# Fitting a helical minibinder to a plant TIR domain

How can a helix cover a surface where oily side chains lie close to charged ones? Hiding nonpolar groups from water is favorable, while taking water away from a charge carries a cost. That is the problem posed by this site on a TIR domain-containing protein from Brassicaceae.

Target sequence: MELPRPVRQYDVFLSFRGEDTRKGIVSHLHGAFRRKGIEKIFKDDKTLEIGDSISEEIKEAIHNSKFAVVVISKNYVSSTWCLEELRMIMELHNENLLTAVPVFYNVVPSDVRHQKGTFSLERYGCSRIMLLFSSKKRTMAAKVQKWREALTAVADASGKDLSKW

Starting minibinder, 78 residues: NKSGLSLREIVDLFVDAFIEERRISDQIHDAKYQLYAVKNDDDGDQERIKELRAILKDLFKKERKAVRKVKRINKLKQ

Backbone model:
């Protein structure tokens, strides 16, 4: 017989770029959560996801988390895995199915909101002419648009209108 | 860093604020569930409904304060 359905498998899903954060803020966050009684933490350590790794496990972890703590650092957007996690997290957040909590680690939230500087997604773009002639390029452009929306949404989450809560 | 606090100290403040927000969110969930139950009772107690709405109003006010605290602590990291 199953336990009560209101209990999520995870209290917190940690989304982060390990290159920037594993030995610093993420280690401190994980330790602080555990010391203060938050033990059901999914720590998505992408160093184990080389190649075409398990996306279903990640999807299930995100869908079964009460909160997603998103540590946004300077190299966050250099990982398409981070961007795909963010897209899923923010879609659920916008549907009130999960609460996203951004942590801006040595970055400026306005650069995230507007995809400027280190948060530019131009590396994933292509010309308008290429879009007319390549279905693969159109598919990637659609992904990039979803990633832009997610970056704007996560930056807005820190300034969200409190009347929705 | 603009606060004079170490990274560990800022993280501890963030997690404390996070836990408080979570606690308030759980209280809101419980109050909403109670309100649903009373509204579906055949003898729906209008005074209890009014009472629960007042409780929720107070909890939303506390939640707004908790969310603002998390946001302020997040700014210490910039």
């Amino acid at each position: 017989m199953e336990l009560p359905r209101p209990v999520r498998q995870y209290d917190v899903f940690l989304s982060f770029r390990g290159e920037d954060t594993r030995k610093g803020i993420v280690s401190h966050l994980h330790g602080a959560f555990r010391r203060k009684g938050i033990e059901k933490i999914f720590k998505d350590d992408k160093t184990l996801e080389i190649g075409d790794s398990i996306s279903e496990e990640i999807k299930e972890a995100i869908h079964n988390s009460k909160f997603a703590v998103v540590v946004i650092s300077k190299n966050y957007v250099s990982s398409t895995w981070c961007l795909e996690e963010l897209r899923m997290i923010m879609e659920l957040h916008n549907e009130n199915l999960l609460t996203a909590v951004p942590v801006f680690y040595n970055v400026v939230p306005s650069d995230v909101r507007h995809q400027k500087g280190t948060f530019s997604l131009e590396r994933y773009g292509c010309s308008r002419i290429m879009l007319l002639f390549s279905s693969k390029k159109r598919t990637m452009a659609a992904k990039v648009q979803k990633w832009r929306e997610a970056l704007t949404a996560v930056a807005d989450a820190s300034g969200k209108d409190l009347s929705k809560w | 860093n603009k606060s004079g606090l170490s990274l560990r100290e800022i993280v501890d403040l963030f997690v404390d604020a996070f836990i408080e927000e979570r606690r308030i969110s759980d209280q809101i969930h419980d109050a909403k569930y109670q309100l649903y139950a009373v509204k579906n009772d055949d003898d729906g107690d209008q005074e209890r409904i009014k009472e629960l709405r007042a409780i929720l109003k107070d909890l939303f006010k506390k939640e707004r304060k908790a969310v603002r605290k998390v946001k302020r602590i997040n700014k210490l990291k910039q």

All structures and binding effects here are computed, not measured. Each step is compared with the parent, the best design up to that point.

## Step 1: V11R

Q: If we introduce V11R, should we expect the binder to improve?

A: No, expect a steep decline. In the binder's first helix, Val11 rests against target Ile25, His28 and Leu29. With arginine, no reliable bound arrangement emerges, probably because a long, charged side chain suits this largely nonpolar spot poorly. Valine stays.

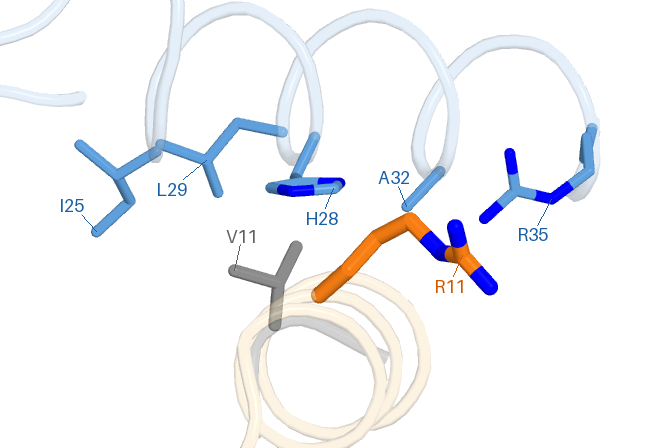
V11R overlaid on the parent's pose, with the old side chain gray, the new one orange, and target residues including Ile25, His28 and Leu29 blue. Dashes in these pictures mark polar contacts in a single prediction; the text goes by what most predictions agree on, which may be fewer bonds.

## Step 2: F60Y and E63K

Q: Does the variant with F60Y and E63K show higher predicted affinity than the parent?

A: No, it is comparable. Phe60 and Glu63, in the binder's second helix, both lean on target Trp165, and neither replacement holds a lasting contact. This suggests that the patch contributes little. Neither swap is kept.

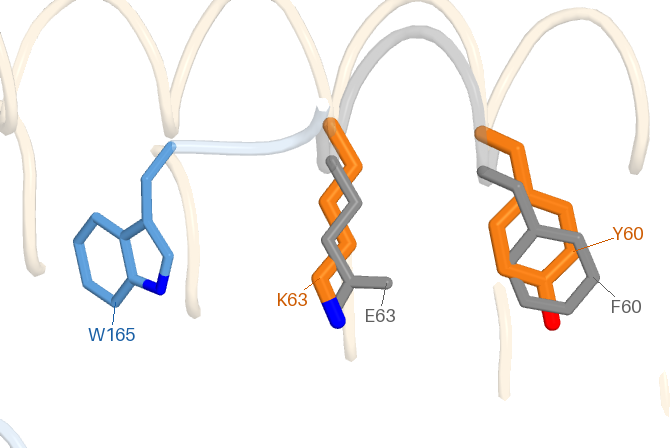
F60Y and E63K beside target Trp165.

## Step 3: Q78S

Q: What does Q78S do to predicted affinity for the target?

A: It leaves it about the same. The binder's last residue, Gln78, lies against target Pro109, whereas serine hydrogen-bonds to target Asn106. Meanwhile, binder Asn74 and Lys77 lose hydrogen bonds to the target's backbone, so gains and losses may cancel. Glutamine stays.

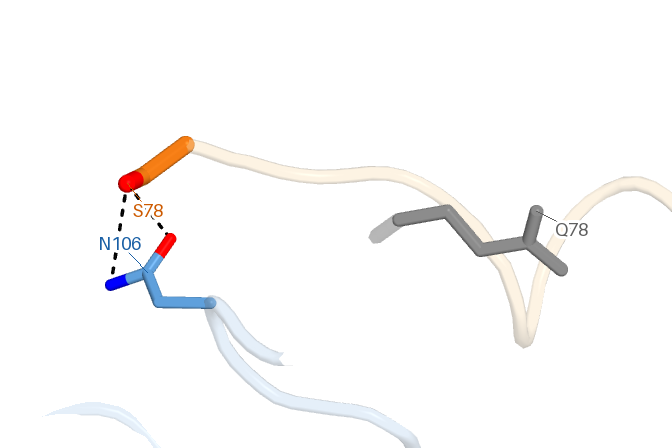
Q78S near target Asn106, with the parent overlaid on the variant's pose.

## Step 4: V15E

Q: Does V15E leave predicted binding unchanged?

A: No, it falls sharply. Val15, in the binder's first helix, nestles among target Ala32, Phe33 and Lys36, and the glutamate variant cannot be placed on the target with any certainty. Burying a carboxylate probably costs more than the nearby lysine can repay. The swap is dropped.

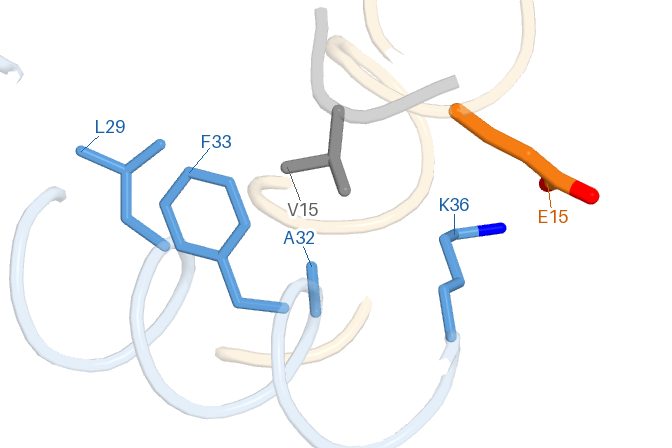
V15E overlaid on the parent's pose, with target Leu29, Ala32, Phe33 and Lys36.

## Step 5: E21W

Q: If we introduce E21W, should we expect an improvement?

A: Yes, a large one is expected. Glu21, in the binder's first helix, has no stable partner, but tryptophan reaches target Phe67, Thr99 and Val101. Its broad ring plausibly covers nonpolar surface that glutamate cannot use. Farther along, binder Leu35 and Tyr36 also meet target Met1 and Leu3. E21W joins the parent.

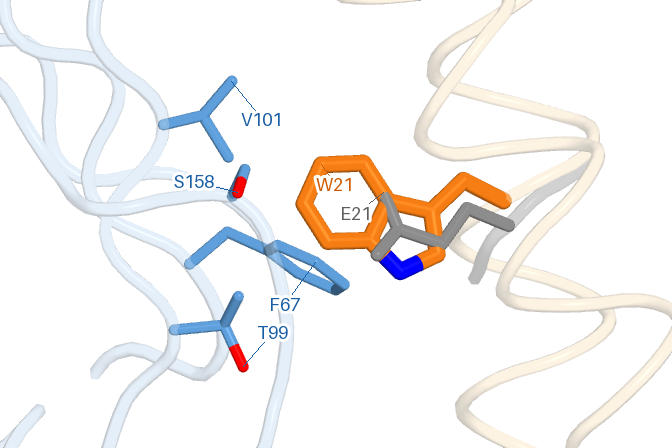
E21W with target Phe67, Thr99, Val101 and Ser158.

## Step 6: I19F

Q: Does the I19F variant show enhanced affinity over the parent?

A: No, predicted affinity is greatly diminished. Either side chain at this first-helix position touches target Lys36 and Ile38. With phenylalanine, however, binder Asp12 and Asp16 lose their packing against that lysine, and binder Phe60 leaves target Trp165. The larger ring may disturb how the binder sits. Isoleucine stays.

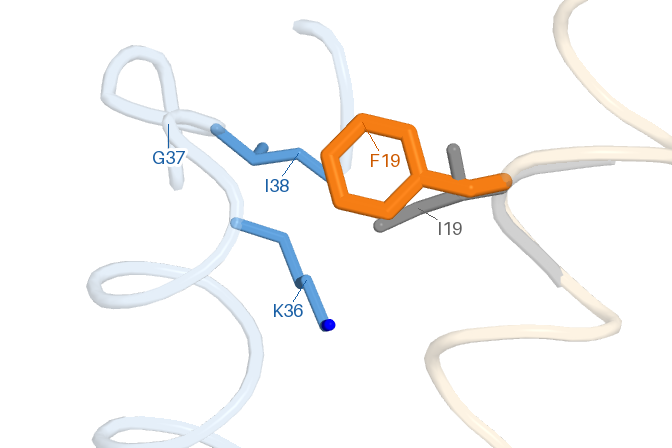
I19F with target Lys36, Gly37 and Ile38.

## Step 7: F18Y

Q: What does F18Y do to predicted affinity?

A: It lowers it. Phe18, in the binder's first helix, sits among target Val12, Phe33 and Phe67. Tyrosine keeps the aromatic partners but loses the valine. Its hydroxyl is probably costly to bury in such oily surroundings. The parent keeps phenylalanine.

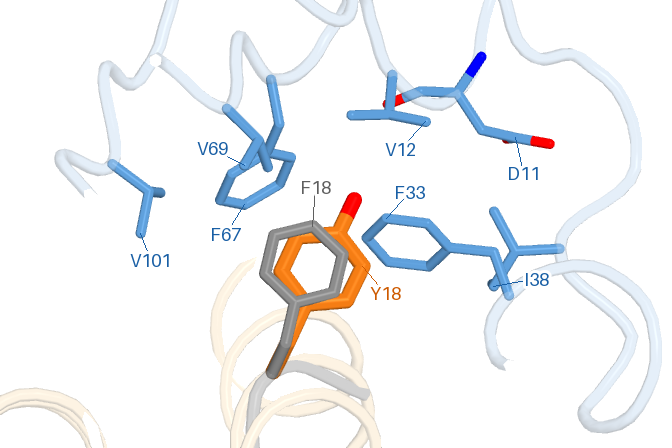
F18Y among target residues including Val12, Phe33 and Phe67.

## Step 8: D12Q and W21H

Q: Do D12Q and W21H together leave predicted binding unchanged?

A: No, it goes down. In the binder's first helix, Asp12's salt bridge to target Arg35 becomes a hydrogen bond from glutamine. Histidine only grazes target Thr99, where tryptophan also covers Phe67 and Val101. Weaker charge pairing, a smaller ring or both could be responsible. Neither swap is kept.

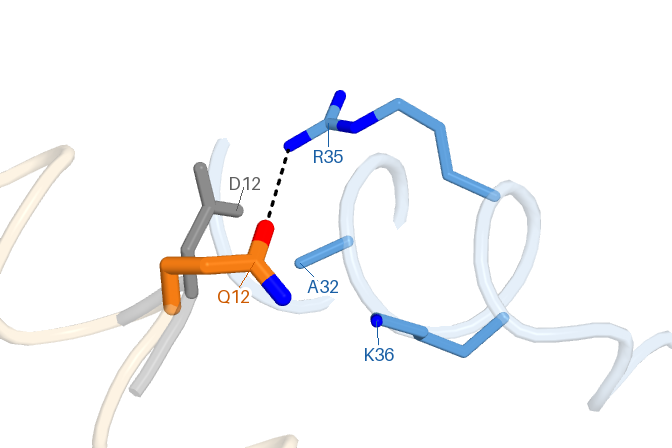
D12Q with target Ala32, Arg35 and Lys36.

## Step 9: Y36F and A37L

Q: If we introduce Y36F and A37L, should we expect a better binder?

A: No, expect no meaningful change. Late in the binder's first helix, Tyr36 touches target Met1 and Leu3, contacts that phenylalanine does not sustain. Binder position 37 has no regular partner as alanine or leucine. This end seems peripheral, and the parent stands.

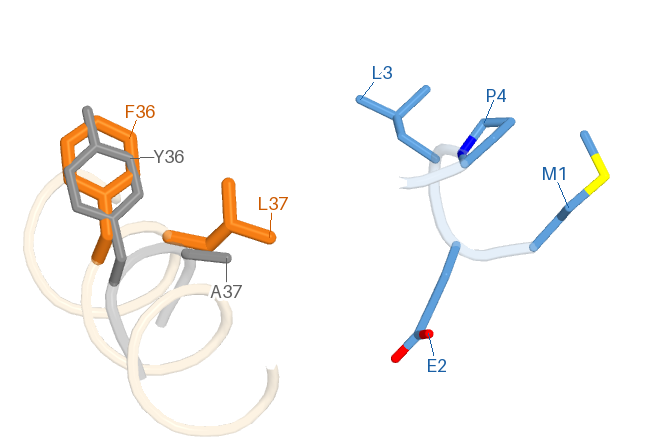
Y36F and A37L with target Met1, Glu2, Leu3 and Pro4.

## Step 10: H29E

Q: Does the H29E variant show higher affinity than the parent?

A: Yes, predicted affinity is enhanced. Histidine and glutamate at this first-helix position both merely brush target Arg5, so the contacts do not explain the gain. Longer-range attraction between the new negative charge and that arginine is one possibility. H29E is carried forward alongside E21W.

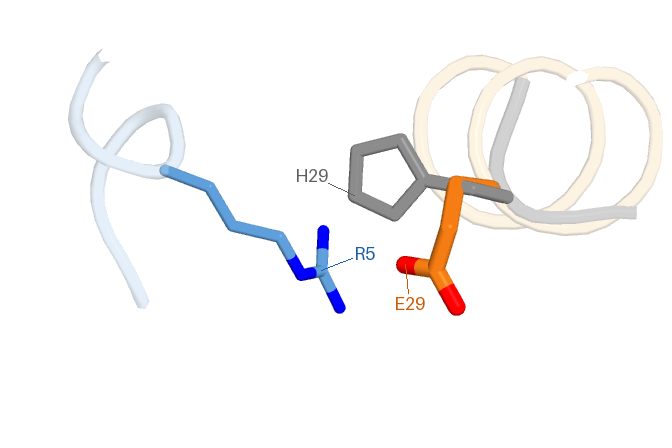
H29E beside target Arg5.

## Step 11: F14L

Q: What does F14L do to modelled affinity?

A: It lowers it greatly. From the binder's first helix, Phe14 spans target Leu29, Val101 and Val103, of which leucine reaches only Val103. Being hydrophobic is apparently not enough here, and the ring's reach and flat shape may matter too. The swap is dropped.

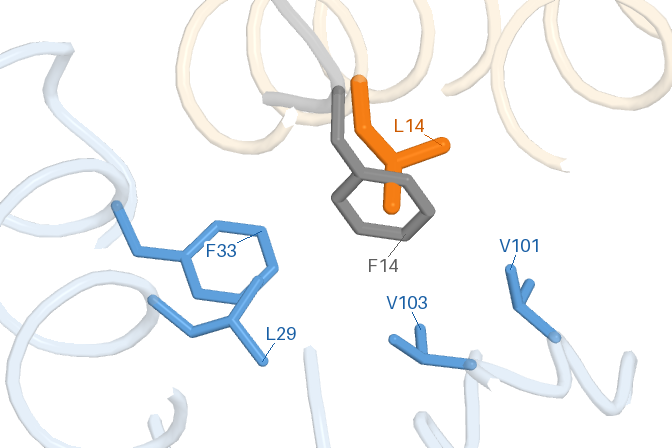
F14L with target Leu29, Phe33, Val101 and Val103.

## Step 12: R8E and F18L

Q: Do R8E and F18L together leave binding unchanged?

A: No, predicted binding goes down. In the binder's first helix, Glu8 removes a positive charge near target Arg35 and rests on target His28. Binder Leu18 keeps target Phe33 and Phe67 but trades Val12 for Val101. Leucine may fill that hollow less well than phenylalanine, though this step alone cannot separate the swaps. Neither is kept.

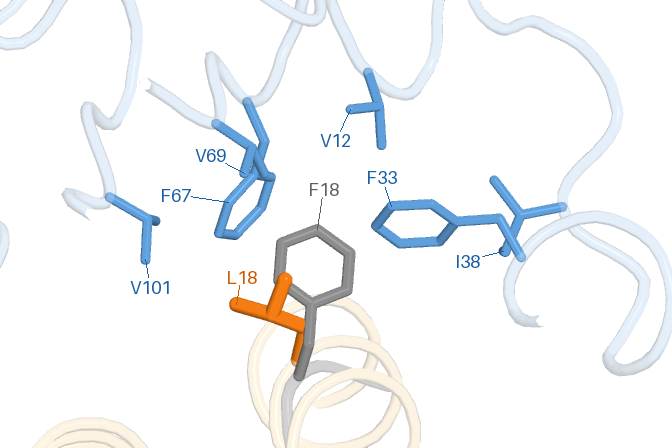
F18L among target residues including Val12, Phe33, Phe67 and Val101.

## Step 13: F18Y

Q: If we introduce F18Y now that the parent carries H29E, should we expect improvement?

A: No, expect a decline. This time binder Tyr18 hydrogen-bonds to the backbone of target Asp11 and touches target Ile38, while again losing target Val12. The new bond seemingly fails to repay the cost of taking the hydroxyl out of water. Phenylalanine stays.

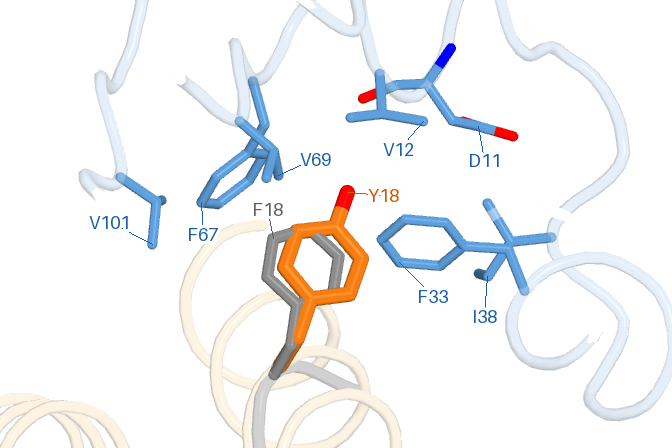
F18Y among target residues including Asp11, Val12, Phe33 and Ile38.

## Step 14: F14Y

Q: Does the F14Y variant show enhanced predicted affinity over the parent?

A: No, it is diminished. Binder Tyr14 retains target Leu29 and Val103 but loses Val101, and new contacts elsewhere do not make up the difference. The decline is milder than with leucine, suggesting that this position prefers a ring, ideally without a polar tip. The parent stands.

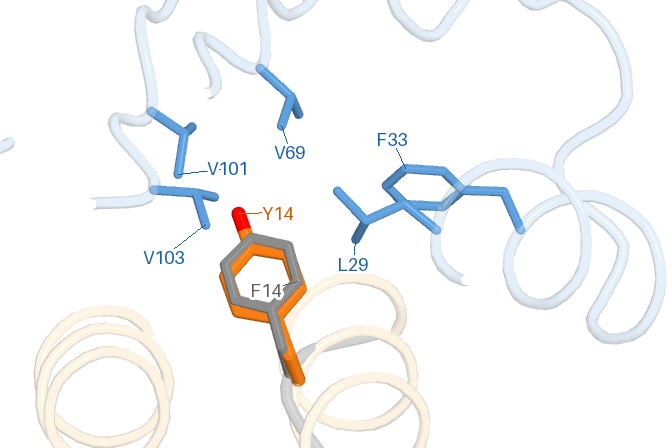
F14Y among target residues including Leu29, Val101 and Val103.

## Step 15: R22M and K77F

Q: What do R22M and K77F together do to predicted affinity?

A: They raise it. Arg22, in the binder's first helix, forms a salt bridge with target Asp11 but sits near the like-charged target Lys66. Methionine gives up both attraction and repulsion, settling against target Asp11 and Val12 while keeping Ile38 and Phe67.

In the binder's second helix, Phe77 meets target Ile25 and Val103, where lysine meets Tyr105, and the backbone hydrogen bond to target Asn106 survives. Both swaps plausibly improve nonpolar packing, but neither can be credited alone. Both join the parent.

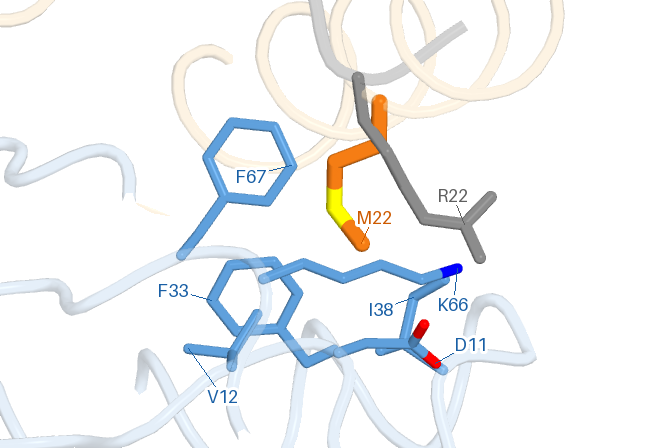
R22M among target residues including Asp11, Val12, Ile38, Lys66 and Phe67.

## Step 16: L7M

Q: Does L7M leave predicted binding unchanged?

A: Yes, essentially. Leu7, early in the binder's first helix, lies against target Ile25, His28 and Tyr105. Methionine keeps these and adds target Gly24, so either nonpolar side chain appears to serve. Leucine stays.

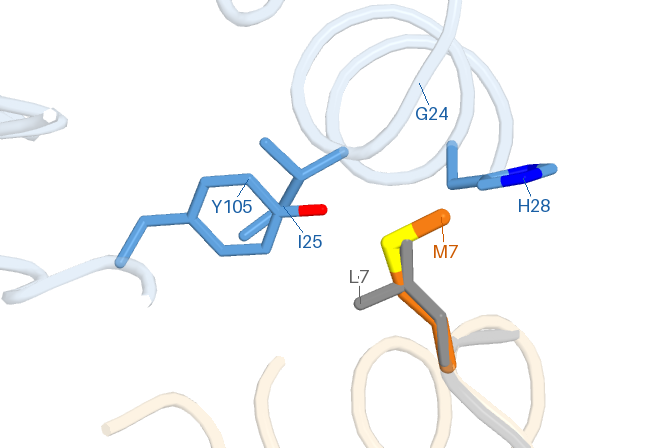
L7M with target Gly24, Ile25, His28 and Tyr105.

## Step 17: Q46E and R64K

Q: If we introduce Q46E and R64K, should we expect the binder to improve?

A: No, expect little change. Both positions lie in the binder's second helix, and neither engages the target consistently before or after, which probably accounts for the result. The parent stands.

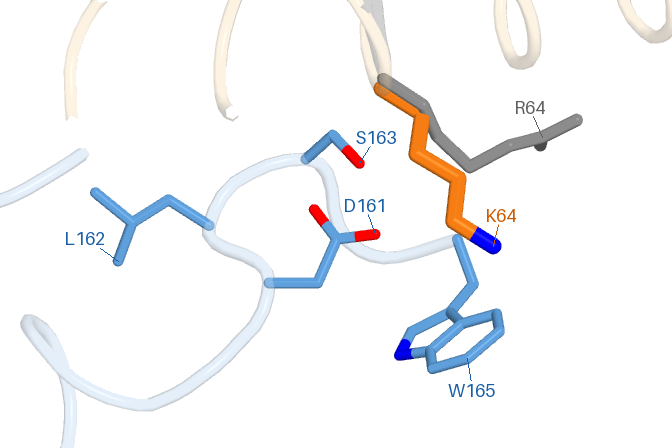
R64K with target Asp161, Leu162, Ser163 and Trp165.

## Step 18: R8E

Q: Does R8E alone give higher predicted affinity than the parent?

A: No, it is comparable. Glutamate removes the like-charge pairing with target Arg35 and touches target His28, while binder Asp12 gains a salt bridge to target Lys36. Water may screen these charges enough to blunt any benefit. The result points to F18L as the likelier cause of the decline in step 12, although the parents differ. R8E is not kept.

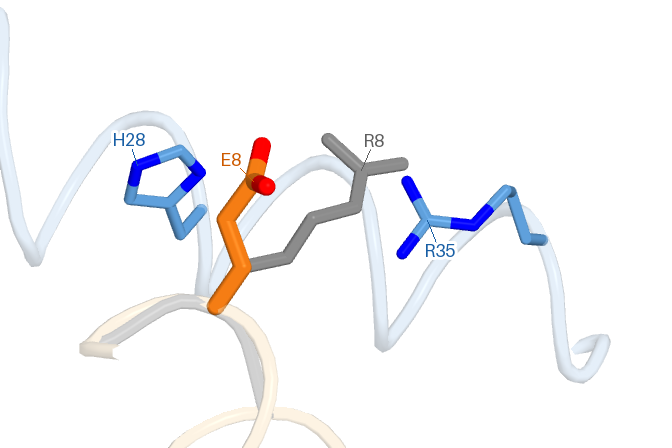
R8E with target His28 and Arg35.

## What this target wants from a binder

The best design overall carries E21W, R22M, H29E and K77F, and is predicted to bind far better than the start.

Final sequence: NKSGLSLREIVDLFVDAFIEWMRISDQIEDAKYQLYAVKNDDDGDQERIKELRAILKDLFKKERKAVRKVKRINKLFQ

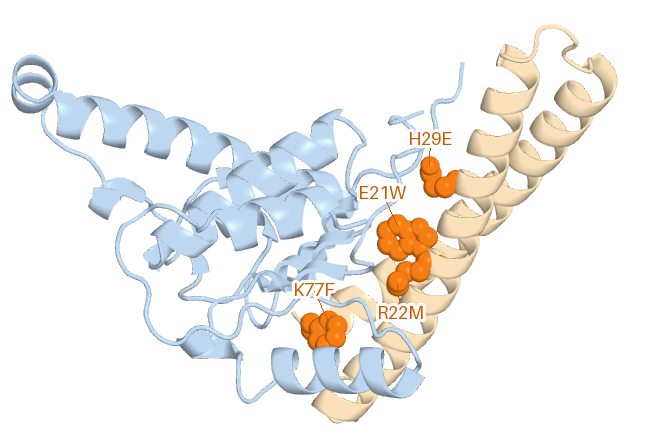
The whole final complex, with the target pale blue, the binder pale orange, and side chains that differ from the start as orange spheres.

The predictions favor a hydrophobic stripe along the binder's first helix: compact Val11 and Val15 against the target's helix, branched Ile19 nearby, and aromatic Phe14, Phe18 and Trp21 reaching the target's strands. Nonpolar Met22 and Phe77 are favored as a pair.

Around that stripe, the predictions favor binder Glu29 near target Arg5. The best design also has salt bridges from binder Asp12 and Asp16 to target Arg35 and Lys36, though their separate worth is untested. Binder positions 7, 8, 36, 37, 46, 60, 63, 64 and 78 appear tolerant of the swaps tried.

The binder changes to avoid, on these predictions, are a charge at 11 or 15, a bulky ring at 19, a hydroxyl on the ring at 14 or 18, and leucine at 14 or, probably, at 18.